The target is a DNA-binding protein from Actinomycetes, possibly a single domain of it: MGSLNVGNLGEYLREQRRNAQLTLRQLADAAGVSNPYLSQIERGLRKPSAEILQQLAKALRISAETLYVQAGILDERSREEAEVRSAILSDPSITERQKQILLEIYDSFRRENGSSRTSGTKDDNNGSKPSG

The starting binder is a nanobody: QVQLVESGGGLVQSGDSLRLSCTASGRTISGFNFGWYRQAPGKRRELVADISSGGTTAYADSVKGRFTISRDNTKDTVYLQMNSLKPEDTAVYYCNALHISEIGDYWGKGTQVTVSS

The predicted pose of the binder on its target:
Amino acid sequence: MGSLNVGNLGEYLREQRRNAQLTLRQLADAAGVSNPYLSQIERGLRKPSAEILQQLAKALRISAETLYVQAGILDERSREEAEVRSAILSDPSITERQKQILLEIYDSFRRENGSSRTSGTKDDNNGSKPSG
Amino acid sequence: QVQLVESGGGLVQSGDSLRLSCTASGRTISGFNFGWYRQAPGKRRELVADISSGGTTAYADSVKGRFTISRDNTKDTVYLQMNSLKPEDTAVYYCNALHISEIGDYWGKGTQVTVSS
Repeated sequence: MGSLNVGNLGEYLREQRRNAQLTLRQLADAAGVSNPYLSQIERGLRKPSAEILQQLAKALRISAETLYVQAGILDERSREEAEVRSAILSDPSITERQKQILLEIYDSFRRENGSSRTSGTKDDNNGSKPSG
Repeated sequence: QVQLVESGGGLVQSGDSLRLSCTASGRTISGFNFGWYRQAPGKRRELVADISSGGTTAYADSVKGRFTISRDNTKDTVYLQMNSLKPEDTAVYYCNALHISEIGDYWGKGTQVTVSS
């Protein structure tokens, strides 16, 4: 159902904006979009481009990959790999050389354990607390 | 502080028309985006129609061509004209207002629309 899929993304963005204590104008300004355009995104009437999603994620201080999954641009498994890589690269307590070694080890284990289609532990409806 | 009061709901037959009104008090409606939502028993609340402060409108696919949202800023009122009503339009209809410079939004208490076959 194409016309209603954008509603899930819009509701997610609205909740993230409210949690961040931002007005519609503040988020629109920070993301470089107009107020009506952002309102239409949040209400599910317009699907933003990947570029706009990056700007929104940056303004909300959340993962762009999460928004890509919500928007249907990125499958959840690819997001998980990107998050692991991002966490390693952003760690200030280890050197750049150590980061590269960790990434190589991670890639090696991913190849050893199969393909990018292997979904480690997937638990979509176990009822564990998502808000954390 | 804004209060929203919906009116115009009722019991009608399939094929009939109704006009809902949402009147705001406490502030003028300039600067507000308005939406009409509906919630049928046992279902999630869904957007029906949206109108921006500048008058740009948008509609859910299920009501396109049958419903028209409009606003009259001189009366601080937003309308939903509902034509060719169907039993599946039966729901409580809620008015929602969001000022573009505020974090939260305002909700009315809702008005019941019941469409019998």

The site is largely helical and rich in arginine. The binder's CDR3 lies along the target's stretch from Gln21 to Arg25 and reaches its Arg14, Arg17 and Arg18. The target's Arg43 is met by the binder's Tyr37, Leu47, Asp50 and Asn96. Numbering is sequential along each chain and follows no antibody scheme. All structures and binding changes here are computed predictions, not measurements.

In the first round, D105W leaves the nanobody a weaker predicted binder. Asp105, in CDR3, forms salt bridges with the target's Arg14 and Arg18, and tryptophan replaces its charge with a large neutral ring. The variant cannot be placed reliably on the target, so the cause of the loss is uncertain. The starting design remains the running best.

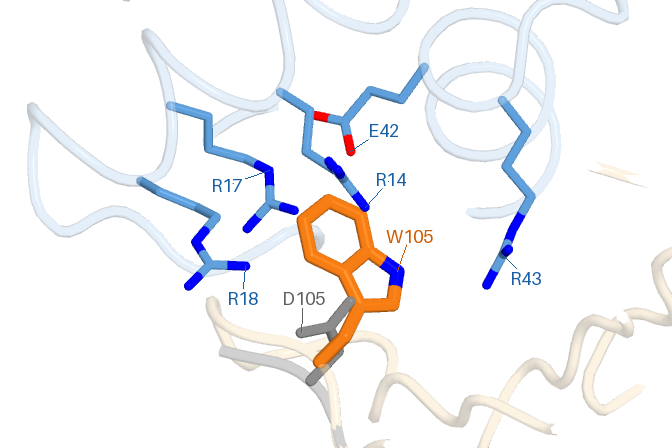
D105W laid onto the earlier pose near Arg14, Arg18 and Arg43, with the old side chain gray, the new one orange and target residues blue. The close-ups each come from a single predicted structure, whose polar contacts are dashed; the description keeps to bonds found in a majority of the models.

Introduced into the running best, N96H produces a loss in predicted binding. Asn96 of CDR3 hydrogen-bonds to the target's Arg43. The larger histidine ring may fit poorly among the binder residues surrounding that arginine, though the variant yields no dependable pose to check this against. Asn96 stays.

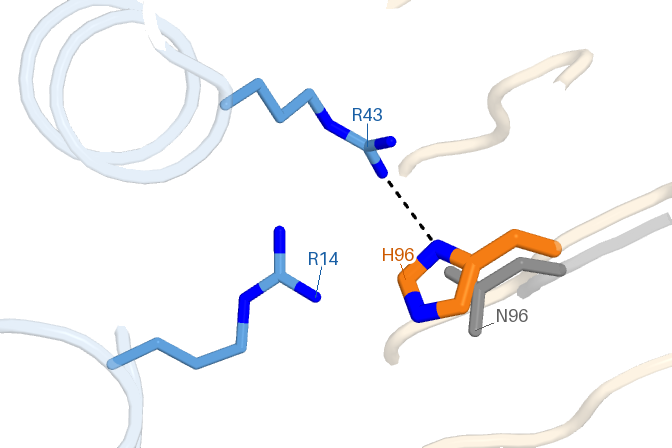
N96H beside the target's Arg14 and Arg43.

Here's what L98E does to this binder: it raises predicted affinity. Leu98 in CDR3 rests against the target's Leu24. Glutamate keeps that contact and adds salt bridges to the target's Arg14, Arg17 and Arg18, which apparently outweigh the like charge of its nearby Glu42. The binder's Thr56 also meets target Pro36, while Ile103 gives up a backbone hydrogen bond to target Arg17. The mutation is carried forward.

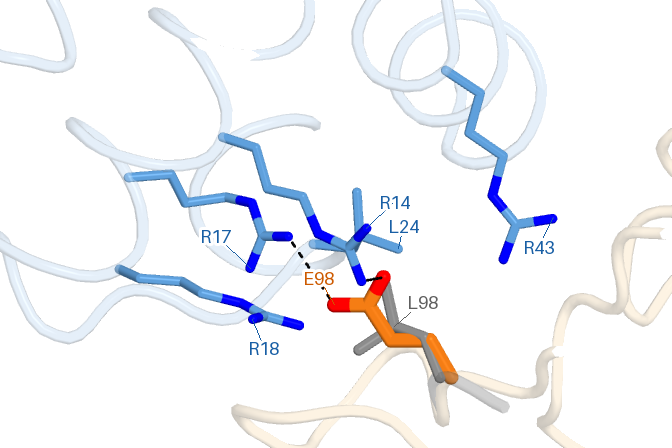
L98E among the target's Arg14, Arg17, Arg18 and Leu24.

The S101D variant is predicted to bind more tightly than the running best. Ser101 in CDR3 offers a hydrogen bond to the target's Arg25, whereas aspartate lies against that arginine and forms a salt bridge. A short acidic side chain seems a good match here, even though the binder's Glu98 loses contact with target Leu24. The running best now holds Glu98 and Asp101.

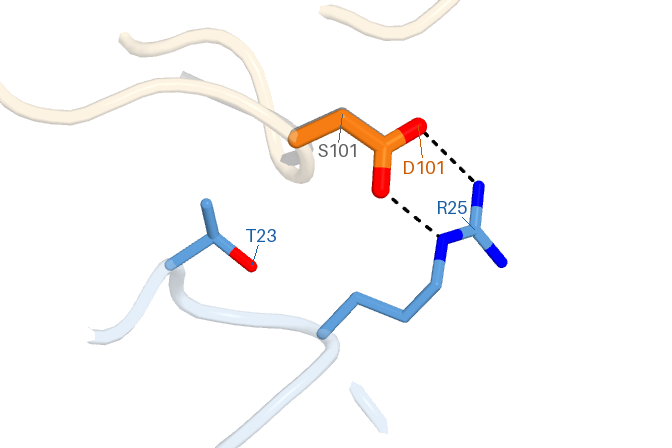
S101D beside the target's Thr23 and Arg25.

With S52I, the modelled complex seems more loosely bound. Ser52 in CDR2 already sits against the target's Pro36, and isoleucine finds no further partner. Meanwhile the binder's Thr56 comes away from Pro36, and its Ile100 from target Leu24, suggesting that the branched side chain disturbs the fit. Ser52 is retained.

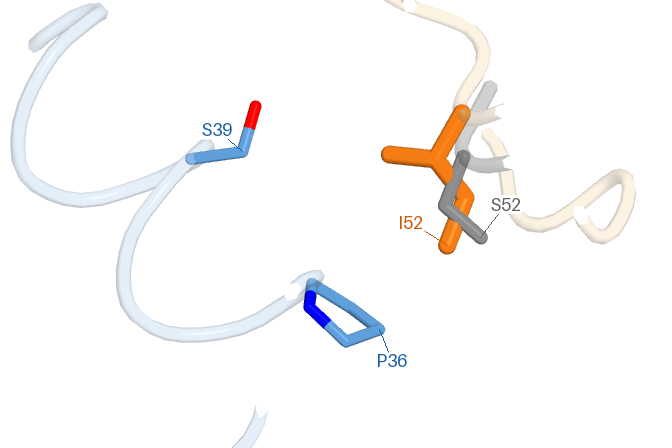
S52I near the target's Pro36 and Ser39.

Carrying D101Y, the nanobody is expected to be a far weaker binder than the running best. Tyrosine still lies against the target's Arg25 and hydrogen-bonds to it, but the salt bridge is gone. The neighbouring binder residue, Ile100, loses its backbone hydrogen bond with target Leu24 and its packing against Arg25. New contacts elsewhere, with the target's Asn35 and Leu24, do not compensate. Lost charge and added bulk may both contribute, and Asp101 stays.

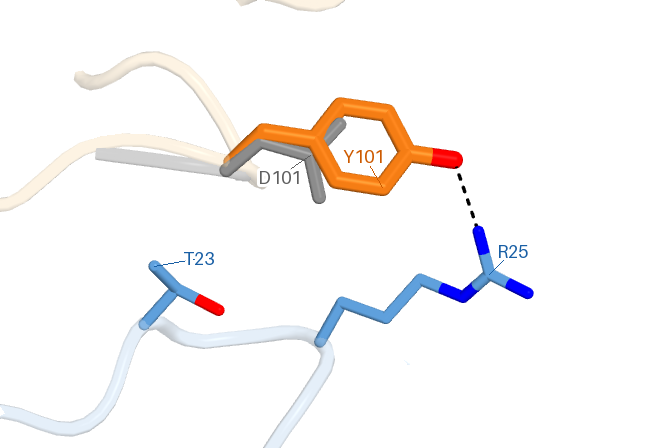
D101Y with the target's Thr23 and Arg25.

F34A leaves the nanobody about as good a binder in the prediction. This CDR1 position only grazes the target's Arg43 with either side chain, which may be why removing the ring matters little. The binder's Asn33 gains a hydrogen bond to target Ser39, while Ile100 loses its packing against target Leu24. The mutation is not kept.

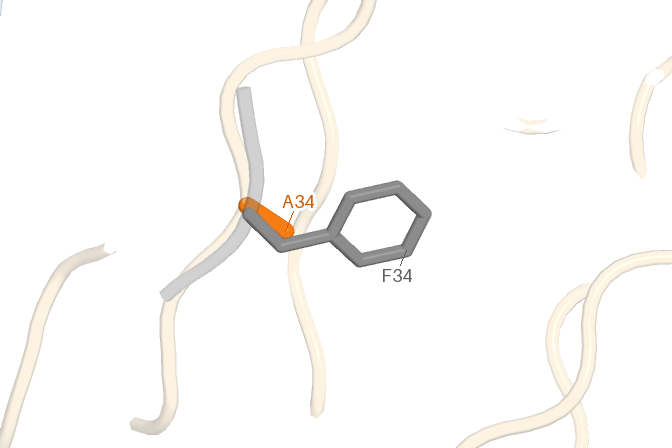
F34A, with no target residue near enough to be drawn.

Introduced together, N33L, G104Y and D105S produce no net change in predicted binding. Position 33 in CDR1 makes only glancing contact before and after. In CDR3, Tyr104 settles against the target's Arg18, and Ile103 gains backbone hydrogen bonds to target Arg17 and Arg18. Against that, Ser105 cannot keep the salt bridges to target Arg14 and Arg18, and the binder's Glu98 also lets go of Arg18. Gains and losses may cancel, but the mutations cannot be judged separately. None is carried forward.

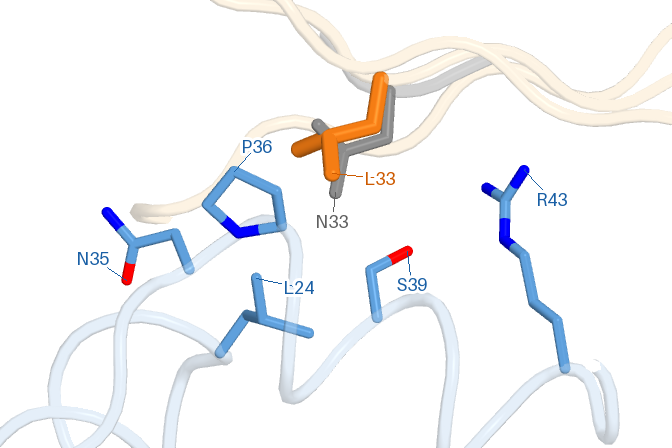
N33L near the target's Leu24, Asn35, Pro36, Ser39 and Arg43.

Here's what T56I, T57I and E98L do together: they lower predicted affinity. The CDR2 isoleucines repeat what the threonines do, with position 56 against the target's Pro36 and position 57 just brushing its Gln40. Leu98 regains target Leu24 but forfeits the salt bridges to Arg14, Arg17 and Arg18. That reversal is the likeliest cause, since the third round isolates the opposite mutation, although the isoleucines may contribute. The running best is unchanged.

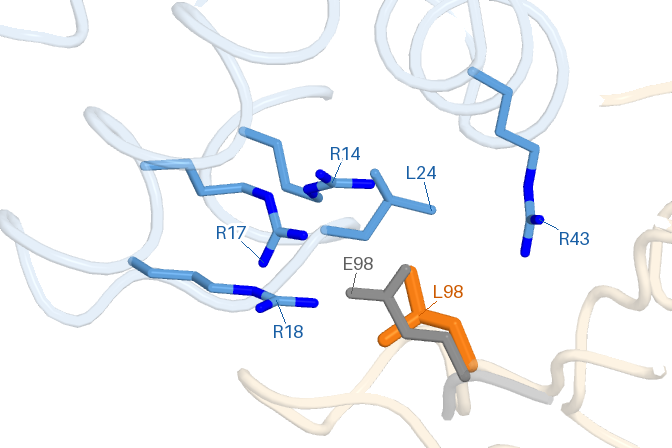
E98L among the target's Arg14, Arg17, Arg18 and Leu24.

The variant with T56I, E98L and I100P is predicted to bind far less tightly than the running best. The salt bridges from position 98 disappear again, and Ile56 now leaves the target's Pro36. Pro100 preserves the backbone hydrogen bonds to target Thr23, Leu24 and Arg25 in the model, but lacks isoleucine's packing against Leu24. Its rigid ring may also constrain CDR3, though its share of the loss is not isolated. All three mutations are dropped.

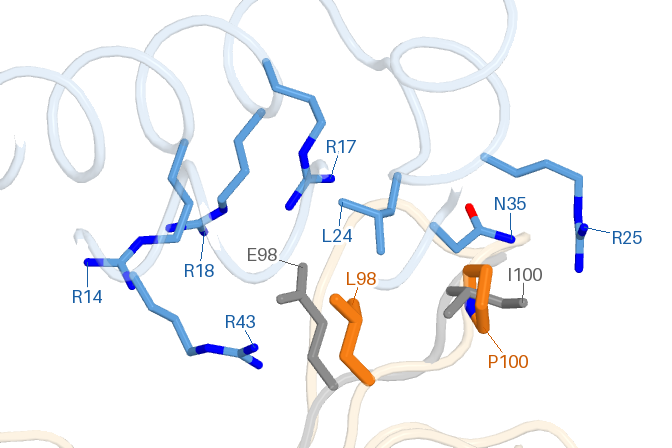
I100P and E98L near the target's Arg14, Arg17, Arg18, Leu24 and Arg25.

With D105Q, the modelled complex seems just as tightly bound. Glutamine rests against the target's Arg14 in place of aspartate's salt bridges to Arg14 and Arg18. The binder's Glu98 also loses its bridge to Arg18, while the backbone of Phe34 gains a hydrogen bond to target Arg43. The charge at 105 therefore looks dispensable in this design, but with nothing gained, the running best keeps Asp105.

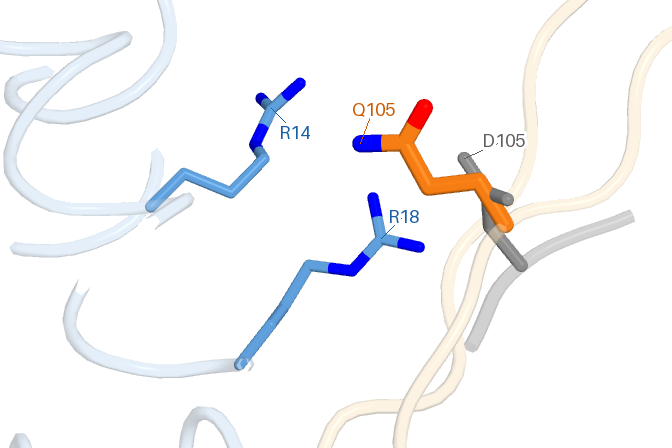
D105Q beside the target's Arg14 and Arg18.

Carrying G35K, D101N and E102D, the nanobody is expected to be a much weaker binder, and no reliable pose emerges. Gly35 in CDR1 and Glu102 in CDR3 have only marginal target contact beforehand. Asn101 removes the charge paired with the target's Arg25, and Lys35 could bring a long, positive side chain close to its Arg43. Either might hurt, but this round cannot apportion the loss. The set is discarded.

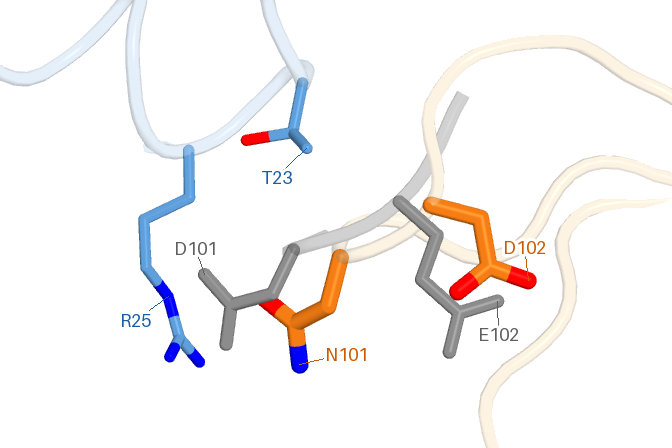
D101N and E102D near the target's Thr23 and Arg25.

D101L leaves the nanobody a far weaker predicted binder, again without a trustworthy pose. A leucine side chain can offer the target's Arg25 neither a salt bridge nor a hydrogen bond. Taken with serine and tyrosine, it suggests that this position prefers a small, negatively charged residue. Asp101 stays.

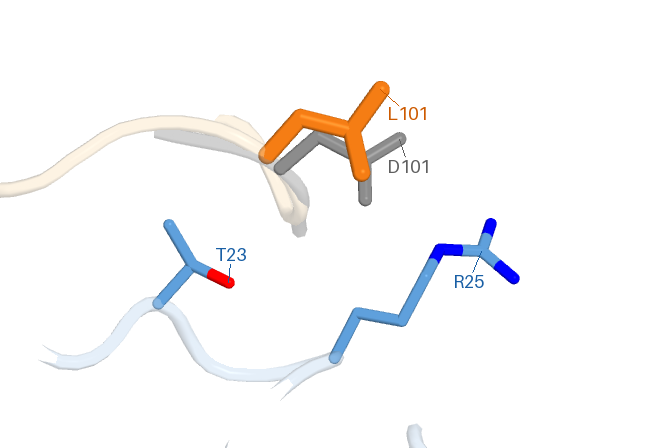
D101L beside the target's Thr23 and Arg25.

Introduced into the running best, D50F, S53D and D105W produce a large gain in predicted binding. In CDR2, Phe50 gives up aspartate's salt bridge to the target's Arg43, but still lies against that residue and extends over its Pro36, Ser39 and Gln40. Position 53 has no steady target contact before or after. Trp105 trades its predecessor's salt bridges for packing against target Arg14 and Arg43. The binder's Asn33 gains a hydrogen bond to target Asn35, and Glu98 loses its bridges to Arg14 and Arg18.

Aromatic rings can lie favorably against arginine and proline, so broader packing plausibly outweighs the lost charge pairs. No single mutation can take the credit, however. D105W alone lowers predicted binding in the starting design, so its effect may depend on the surrounding residues. All three mutations enter the running best.

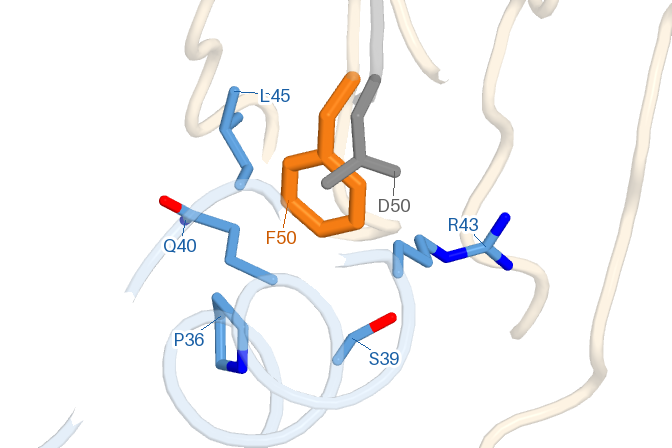
D50F with the target's Pro36, Ser39, Gln40, Arg43 and Leu45.

Here's what Y59I does to this binder: it keeps predicted affinity about the same. Either side chain at this CDR2 position only skims the target's Leu45. The binder's Ala58 gains contact with that leucine, to no evident benefit, and Tyr59 is retained.

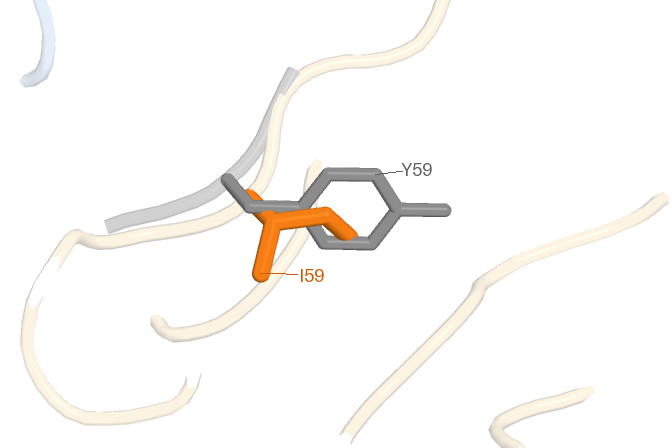
Y59I, with no target residue close enough to show.

The best design overall carries D50F, S53D, L98E, S101D and D105W, and is predicted to bind far better than the start, with a confidently modelled interface: QVQLVESGGGLVQSGDSLRLSCTASGRTISGFNFGWYRQAPGKRRELVAFISDGGTTAYADSVKGRFTISRDNTKDTVYLQMNSLKPEDTAVYYCNAEHIDEIGWYWGKGTQVTVSS

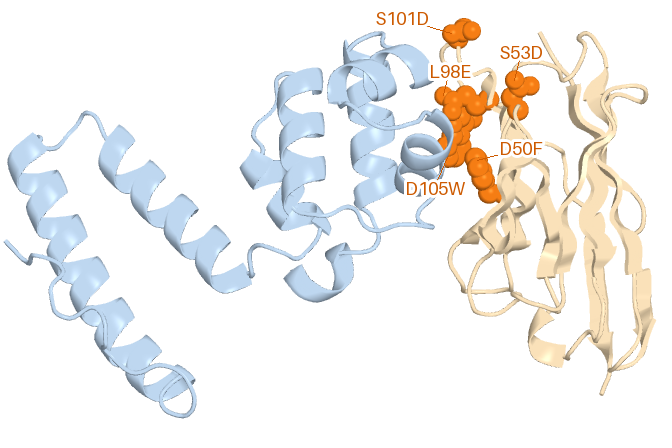
The whole final complex, with the target pale blue, the binder pale orange and side chains that differ from the start as orange spheres.

Against this target, the predictions favor well-placed acids combined with broad packing. The clearest preferences are glutamate at binder position 98, which pairs with target Arg17 in the final complex, and aspartate at 101, facing target Arg25. The binder's Ile100 and Ile103 supply hydrophobic contact along the target's Gln21 to Arg25. Aromatic residues at 50 and 105 are favored as a set with Asp53, and they join the binder's Tyr37, Leu47 and Asn96 around target Arg43. Not every arginine appears to need an acidic partner.

The predictions disfavor bulky neutral residues at 101, a return to leucine at 98, histidine at 96 and isoleucine at 52. Pro100 and Lys35 are suspect, though each appears only alongside other mutations, and Trp105 should not be assumed to help alone. The mutations tried at the peripheral positions 34 and 59 bring no predicted gain.